The target is a STAS/SEC14 domain-containing protein from Polyangium, and the sequence used here may be just one domain of it. The site is a mostly helical surface, where hydrophobic side chains lie among arginines and lysines.

The target sequence is: MRALWSPDMMDIEQKLTLEIGPHHARFFPPDLVRVRWVGTASAEVIDALFQWSDELVGDARYFVIADVTNLDAVGPATRKAAAADTRSIHIAGIAFVGASAYMRALMVLFTKALGLFYGEDKFRAAFFDEEAEALAWVNATRAELGPASQARPRARVTSG

The starting design, a 63-residue minibinder, is: MLLEELIEFVEELTSEESFKRAKEIRAKGPLTPKQRDNIVKMFLNWSEELDKKYKELVEEEEK

Structure prediction before any mutation:
Amino acid sequence: MRALWSPDMMDIEQKLTLEIGPHHARFFPPDLVRVRWVGTASAEVIDALFQWSDELVGDARYFVIADVTNLDAVGPATRKAAAADTRSIHIAGIAFVGASAYMRALMVLFTKALGLFYGEDKFRAAFFDEEAEALAWVNATRAELGPASQARPRARVTSG
Amino acid sequence: MLLEELIEFVEELTSEESFKRAKEIRAKGPLTPKQRDNIVKMFLNWSEELDKKYKELVEEEEK
Repeated sequence: MRALWSPDMMDIEQKLTLEIGPHHARFFPPDLVRVRWVGTASAEVIDALFQWSDELVGDARYFVIADVTNLDAVGPATRKAAAADTRSIHIAGIAFVGASAYMRALMVLFTKALGLFYGEDKFRAAFFDEEAEALAWVNATRAELGPASQARPRARVTSG
Repeated sequence: MLLEELIEFVEELTSEESFKRAKEIRAKGPLTPKQRDNIVKMFLNWSEELDKKYKELVEEEEK
């Protein structure tokens, strides 16, 4: 079913980018979101990112490359918002770029929670120093999961 | 090293009975809203413990 869209068609290209304060996100069709976090992440930004991503991707699953090089703080309210949001069911994987020791530890906890929500064979996360490595990982992971359903079981990979 | 200590701490936090219980809940199929809320609460508790540990380690290193 086609819905009538009231926004100007020129606005479609602007919708591929979301800027909220110092944070920047860009959608790369068909299934990649890149987010650059700067400073403090807020629950409001989390909600806006999920809403924006859902509008662009619909019911399909997608990958996130999260540049957290300059992400300084994720407070308790933001952690709750990110973990509680059921729209994360659409995220097949997250590649973190530039995580500090602290941020990596926090994101490991977060991604373990996502794994418990959706299954370790349906959600993957990884950490990289550079965005190019993250993109390569996304491309490889996408090939393993396939384009439909995203419910392809594989042997669990245990990282030591 | 700070990273190694934090990751070891996270592994200890998540290797206990509570993590095993969370995995058992997920294995039973789609999560109910209450079960999901319990996992959210567990994550928040883990992250609070991480914050305490990180602060402790940073203060020791600055000495």

All structures and binding outcomes here come from a prediction model, with nothing measured in the lab.

The binder reaches the site with three helices and a loop. Each candidate changes the best design so far, the incumbent, and is compared with it. Residue numbers above 63 always belong to the target.

## Glutamate at position 3

What does L3->E do near the start of the binder's first helix? The candidate ranks about the same as the starting design, which remains the incumbent.

Leucine rests against the target's A101 and R104. Glutamate keeps the contact with A101 but loses R104, despite their opposite charges. The binder's I7 picks up R104 instead, which may compensate.

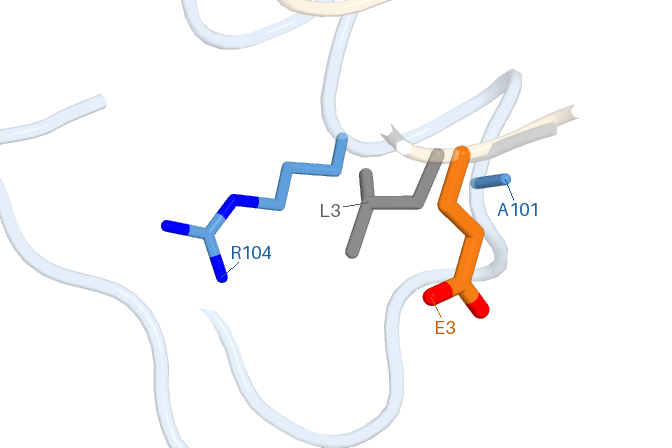
L3->E beside the target's A101 and R104, with the old side chain in gray, the new one in orange and target residues in blue. Each close-up shows one of several predicted models, with close polar atoms joined by dashes; a bond that most other predictions lack is treated as absent in the text.

## Alanine at position 23

How does K23->A fare in the second helix? Computed binding holds about level, and the change is dropped.

Lysine forms a salt bridge with the target's E120, while alanine makes no lasting contact. Exposed charge pairs compete with water, which may be why this one appears dispensable.

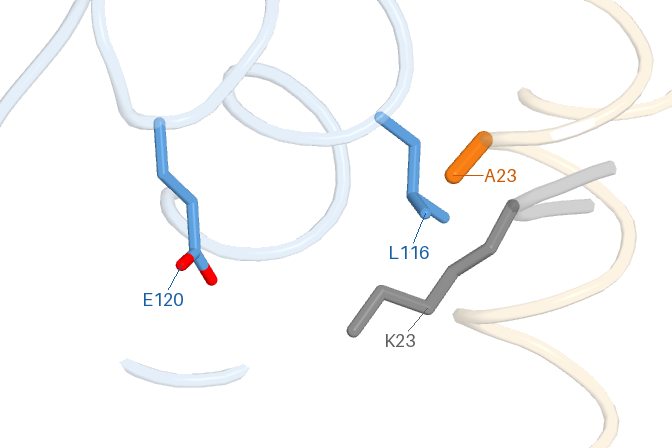
K23->A with the target's L116 and E120.

## Leucine at position 7

What happens with I7->L in the first helix? It comes out ahead in the prediction and becomes the incumbent.

Both side chains only graze the target's R104, A105 and V108. The differences lie nearby: the binder's L13 now meets L109, and its E11 loses a salt bridge to K112. Leucine suits a helix better than isoleucine, which branches next to the backbone, so it may help this helix settle against the hydrophobic surface.

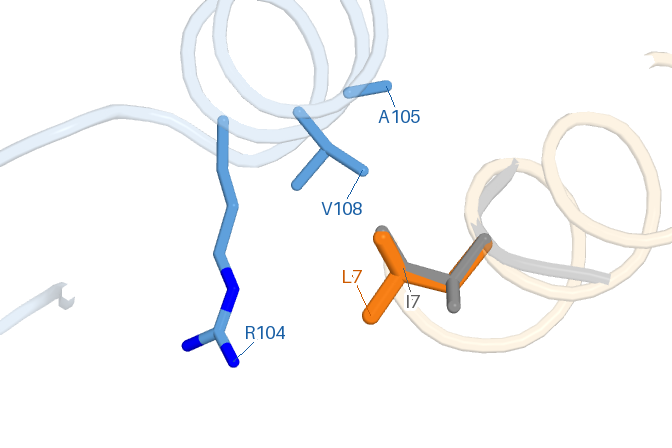
I7->L with the target's R104, A105 and V108.

## Valines at positions 23 and 39

What comes of K23->V/I39->V, in the second and third helices? The pair ranks better, and both changes join L7 in the new incumbent.

Going in, K23 lies against the target's L116, which valine only brushes. V39 keeps isoleucine's contacts with A113, L116 and F117 despite being smaller. The binder's L31 also gains L116 and its L6 gains Y102, though its L3 and R26 give up some contacts. Shorter side chains may let the binder fit more snugly around L116, but this candidate cannot divide the credit between them.

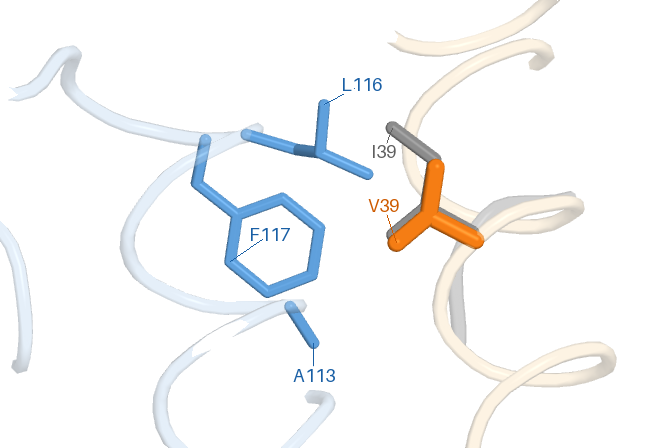
I39->V with the target's A113, L116 and F117.

## Tryptophan at position 19

Does F19->W alter the picture in the second helix? The prediction hardly moves, so phenylalanine stays.

Either ring lies against the target's K112 and L116. The larger one finds no new partner, and the binder's A22 loses touch with L116. There seems to be room for tryptophan but little use for its extra surface.

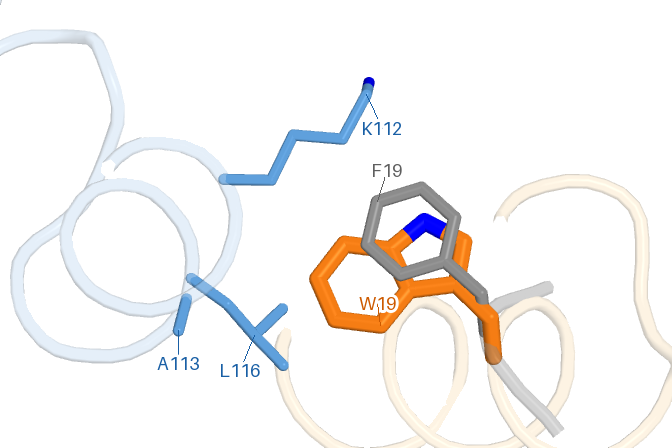
F19->W with the target's K112, A113 and L116.

## Position 23 revisited

How does V23->A compare with the incumbent? Computed binding goes down, and valine is kept.

Both residues barely reach the target's L116, so the contacts do not explain the drop. It suggests that V23 contributes in this design, although alanine was as good as lysine in the starting one.

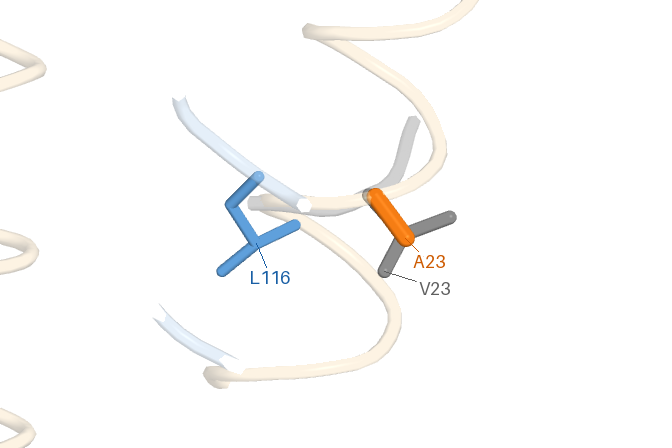
V23->A with the target's L116.

## Positions 16 and 52

What is the effect of E16->Q/K52->E, in a binder loop and the third helix? The candidate ties with the incumbent, more or less, and is set aside.

Neither position holds a steady contact with the target, before or after. Removing one charge and reversing another plausibly matters little away from the interface.

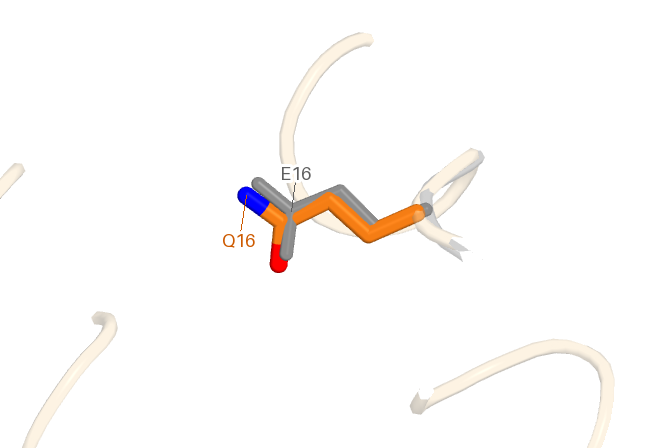
E16->Q, with no target residue close enough to be drawn.

## Aspartate at position 26

What follows from R26->D in the second helix? It falls behind in the prediction, so arginine stays.

Arginine lies against the target's L116 and hydrogen bonds to the backbone of L116 and Y118. Aspartate is much shorter, cannot donate those bonds and makes no steady contact. The binder's L6, L13 and F19 also lose partners, suggesting that R26 helps hold the wider arrangement in place.

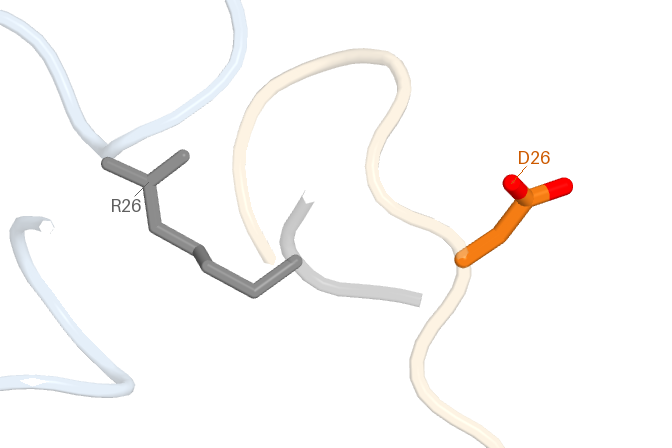
R26->D, with the old binder laid onto the new pose and no target residue close enough to be drawn.

## Positions 34 and 40

Where does K34->S/V40->I, both in the third helix, leave the design? It ranks about where it did, and neither change is kept.

Position 34 has no lasting target contact as lysine or serine. At position 40, isoleucine covers the target's A83 and A84 just as valine does, so the interface looks much the same.

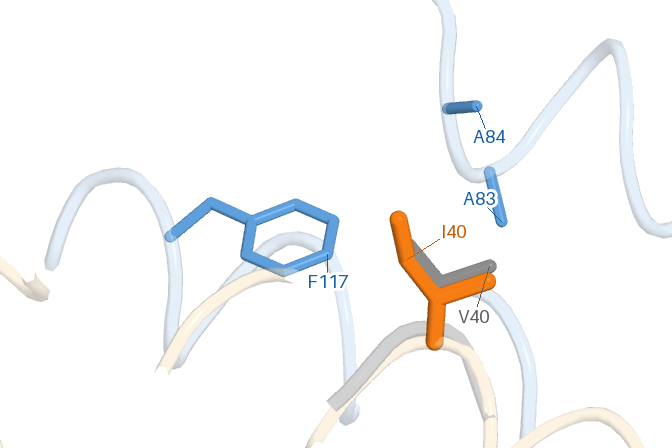
V40->I with the target's A83, A84 and F117.

## Position 3 revisited

What does L3->E do now that the incumbent carries L7, V23 and V39? Computed binding is again essentially unchanged, and leucine stays.

Both side chains touch the target's A101, though the binder's L2 loses that contact. This end of the first helix appears to tolerate a charge without profiting from it.

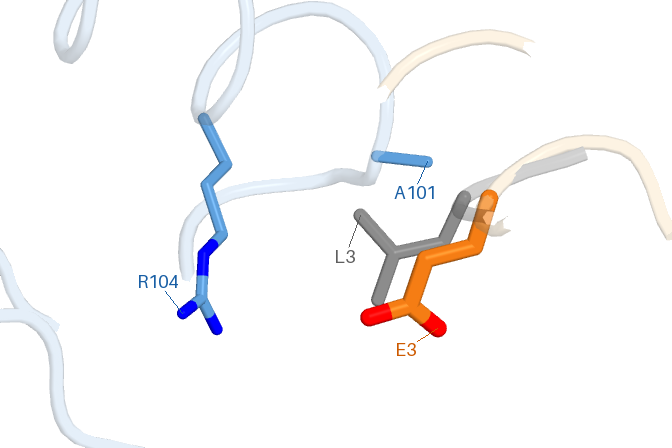
L3->E with the target's A101 and R104.

## Methionine at position 44

How does L44->M work out in the third helix? It ranks level with the incumbent and is not adopted.

Leucine leans on the target's R79 and K80, whose long carbon stems can pair with a hydrophobic partner. Flexible methionine keeps both and reaches P76 too, but the added contact brings no predicted benefit.

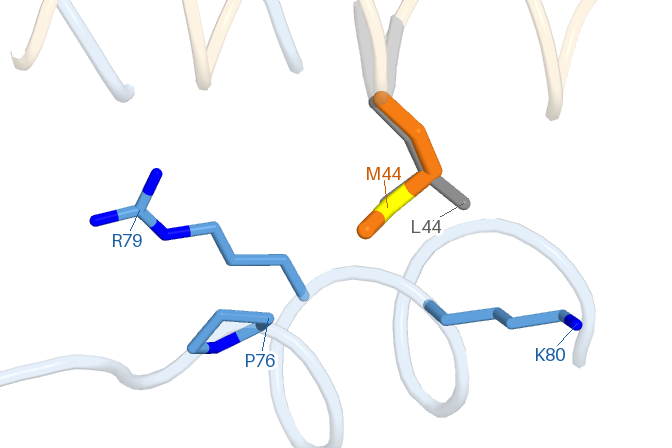
L44->M with the target's P76, R79 and K80.

## Positions 13 and 40

What about L13->M/V40->F, in the first and third helices? This candidate ranks far worse, and both changes are discarded.

L13 sits against the target's L109, which methionine hardly reaches. Phenylalanine keeps valine's A83 and A84 and adds K80 and F117. Meanwhile, the binder's R26 loses its backbone hydrogen bond to Y118, and its R36 leaves T86. The ring may be too bulky for a spot facing small alanines, though the weaker contact at position 13 could also be responsible.

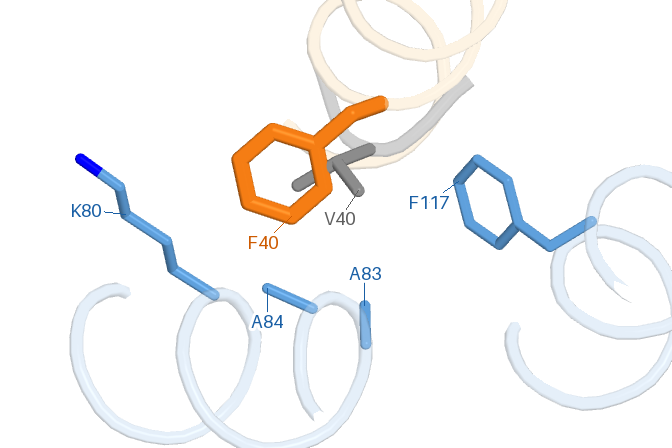
V40->F with the target's K80, A83, A84 and F117.

## Tyrosine at position 47

What does S47->Y bring to the third helix? Computed binding goes down sharply, so serine remains.

Serine sits against the target's R79 and hydrogen bonds with it, including through a backbone atom. Tyrosine touches R79 and L106 but makes none of those bonds. Farther along, the binder's R36 loses T86 and its hydrogen bond to Y118. Tyrosine has a hydroxyl too, but on a long, rigid ring that probably disturbs how the helix is seated.

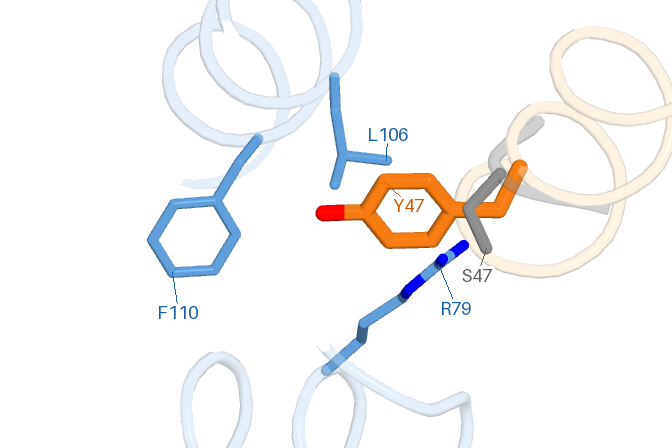
S47->Y with the target's R79, L106 and F110.

## Serine at position 34

How does K34->S do on its own? The prediction puts it about even with the incumbent, which stands.

Neither lysine nor serine engages the target steadily. The binder's nearby R36 gains a hydrogen bond to the backbone of D85, without a clear effect on the ranking.

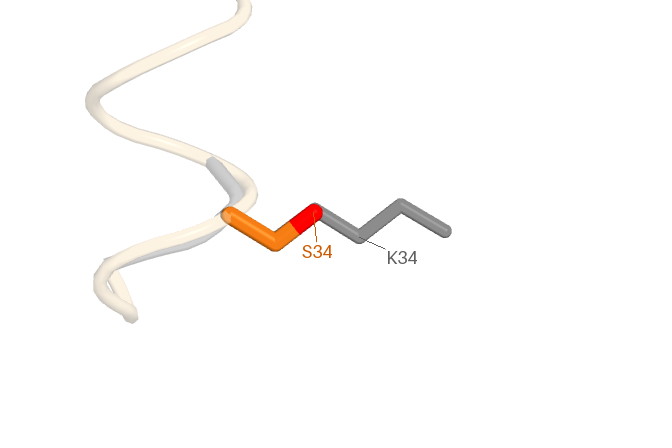
K34->S, with no target residue close enough to be drawn.

## Isoleucine at position 40

And V40->I by itself? It comes out neither ahead nor behind in the prediction, and valine stays.

Isoleucine keeps the target's A83 and A84 and this time reaches F117, while the binder's R36 loses T86. One extra carbon evidently fits here, with no net gain.

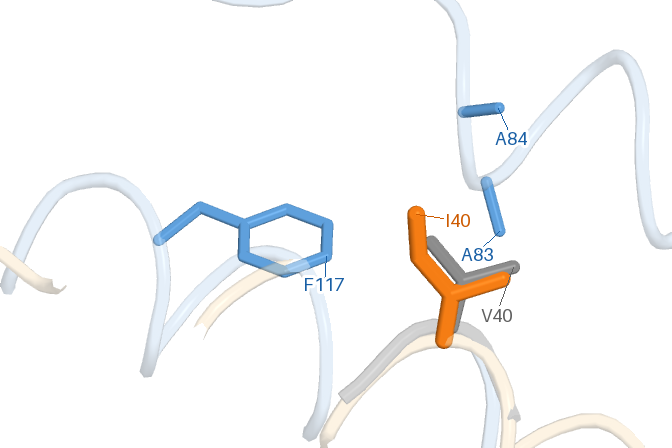
V40->I with the target's A83, A84 and F117.

## Phenylalanine at position 46

What results from W46->F in the third helix? Computed binding stays much as it was, and the incumbent keeps tryptophan.

Both rings rest on the target's L109, so the smaller one seems sufficient. Elsewhere, the binder's first helix gains contacts with R104 and A105, while its A22 and L31 lose L116 and its F43 loses L106.

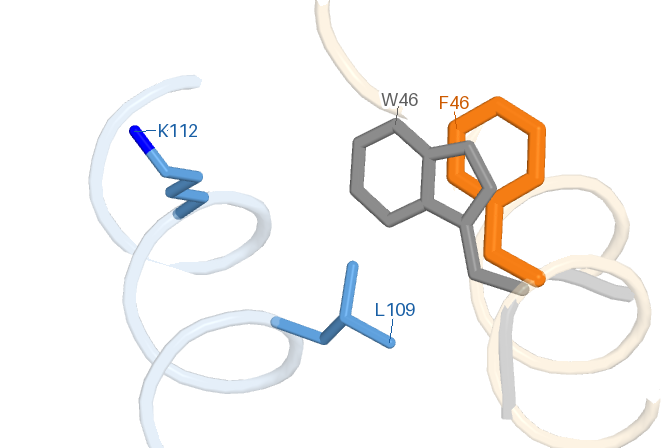
W46->F with the target's L109 and K112.

## Serine at position 19

How does the design respond to F19->S in the second helix? It ranks worse, and phenylalanine is retained.

The ring covers the target's K112 and L116, whereas serine holds on to neither. The binder's R26 also loses its hydrogen bond to the L116 backbone. Since tryptophan was tolerated, this position probably needs a large hydrophobic side chain more than one particular ring.

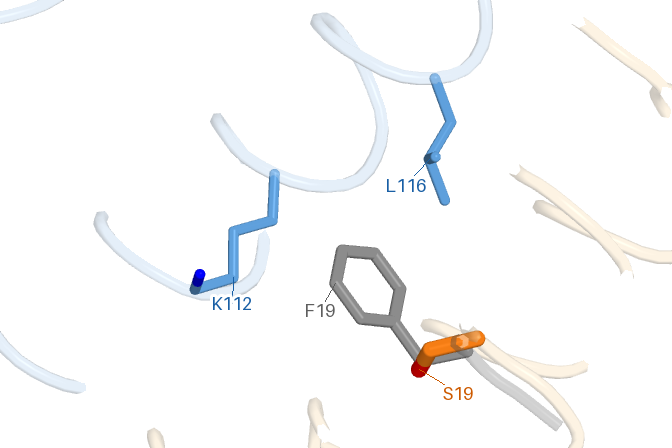
F19->S with the target's K112 and L116.

## The resulting design

The best design overall carries I7->L/K23->V/I39->V. It ranks far better than the start, and its interface is predicted with confidence.

Its sequence is: MLLEELLEFVEELTSEESFKRAVEIRAKGPLTPKQRDNVVKMFLNWSEELDKKYKELVEEEEK

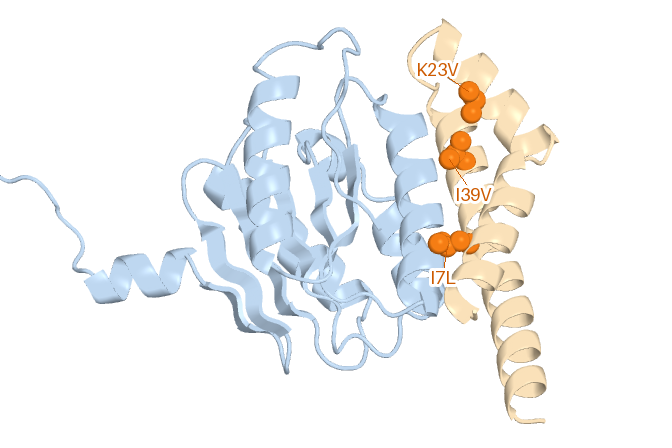
The whole final complex, with the target in pale blue, the binder in pale orange and the side chains that differ from the start as orange spheres.

## What this target wants

The predictions favor hydrophobic cover over the target's L109, L116 and F117. The binder's V10, L13, F43, W46 and L50 meet L109, while F19, A22, L31 and V39 gather around L116, with L31 and V39 also reaching F117. Of these, V10, A22, L31, F43 and L50 were never changed, so their roles rest on modelled contacts alone. Either phenylalanine or tryptophan serves at positions 19 and 46. Leucine is preferred at 7, and valines at 23 and 39 are favored as a pair.

The predictions also favor keeping the polar anchors: a long hydrogen bond donor, R26, for the target's backbone at L116 and Y118, and a small one, S47, beside its R79. The binder's R36 bonds to Y118 and its D51 to R79 and Y102, though neither was varied.

Avoid serine at 19, alanine in place of V23, aspartate at 26 and tyrosine at 47. Valine or isoleucine suits position 40, while phenylalanine is suspect, having been tried only alongside L13->M. Positions 3, 16, 34, 44 and 52 tolerate the changes tried, with no predicted gain in binding.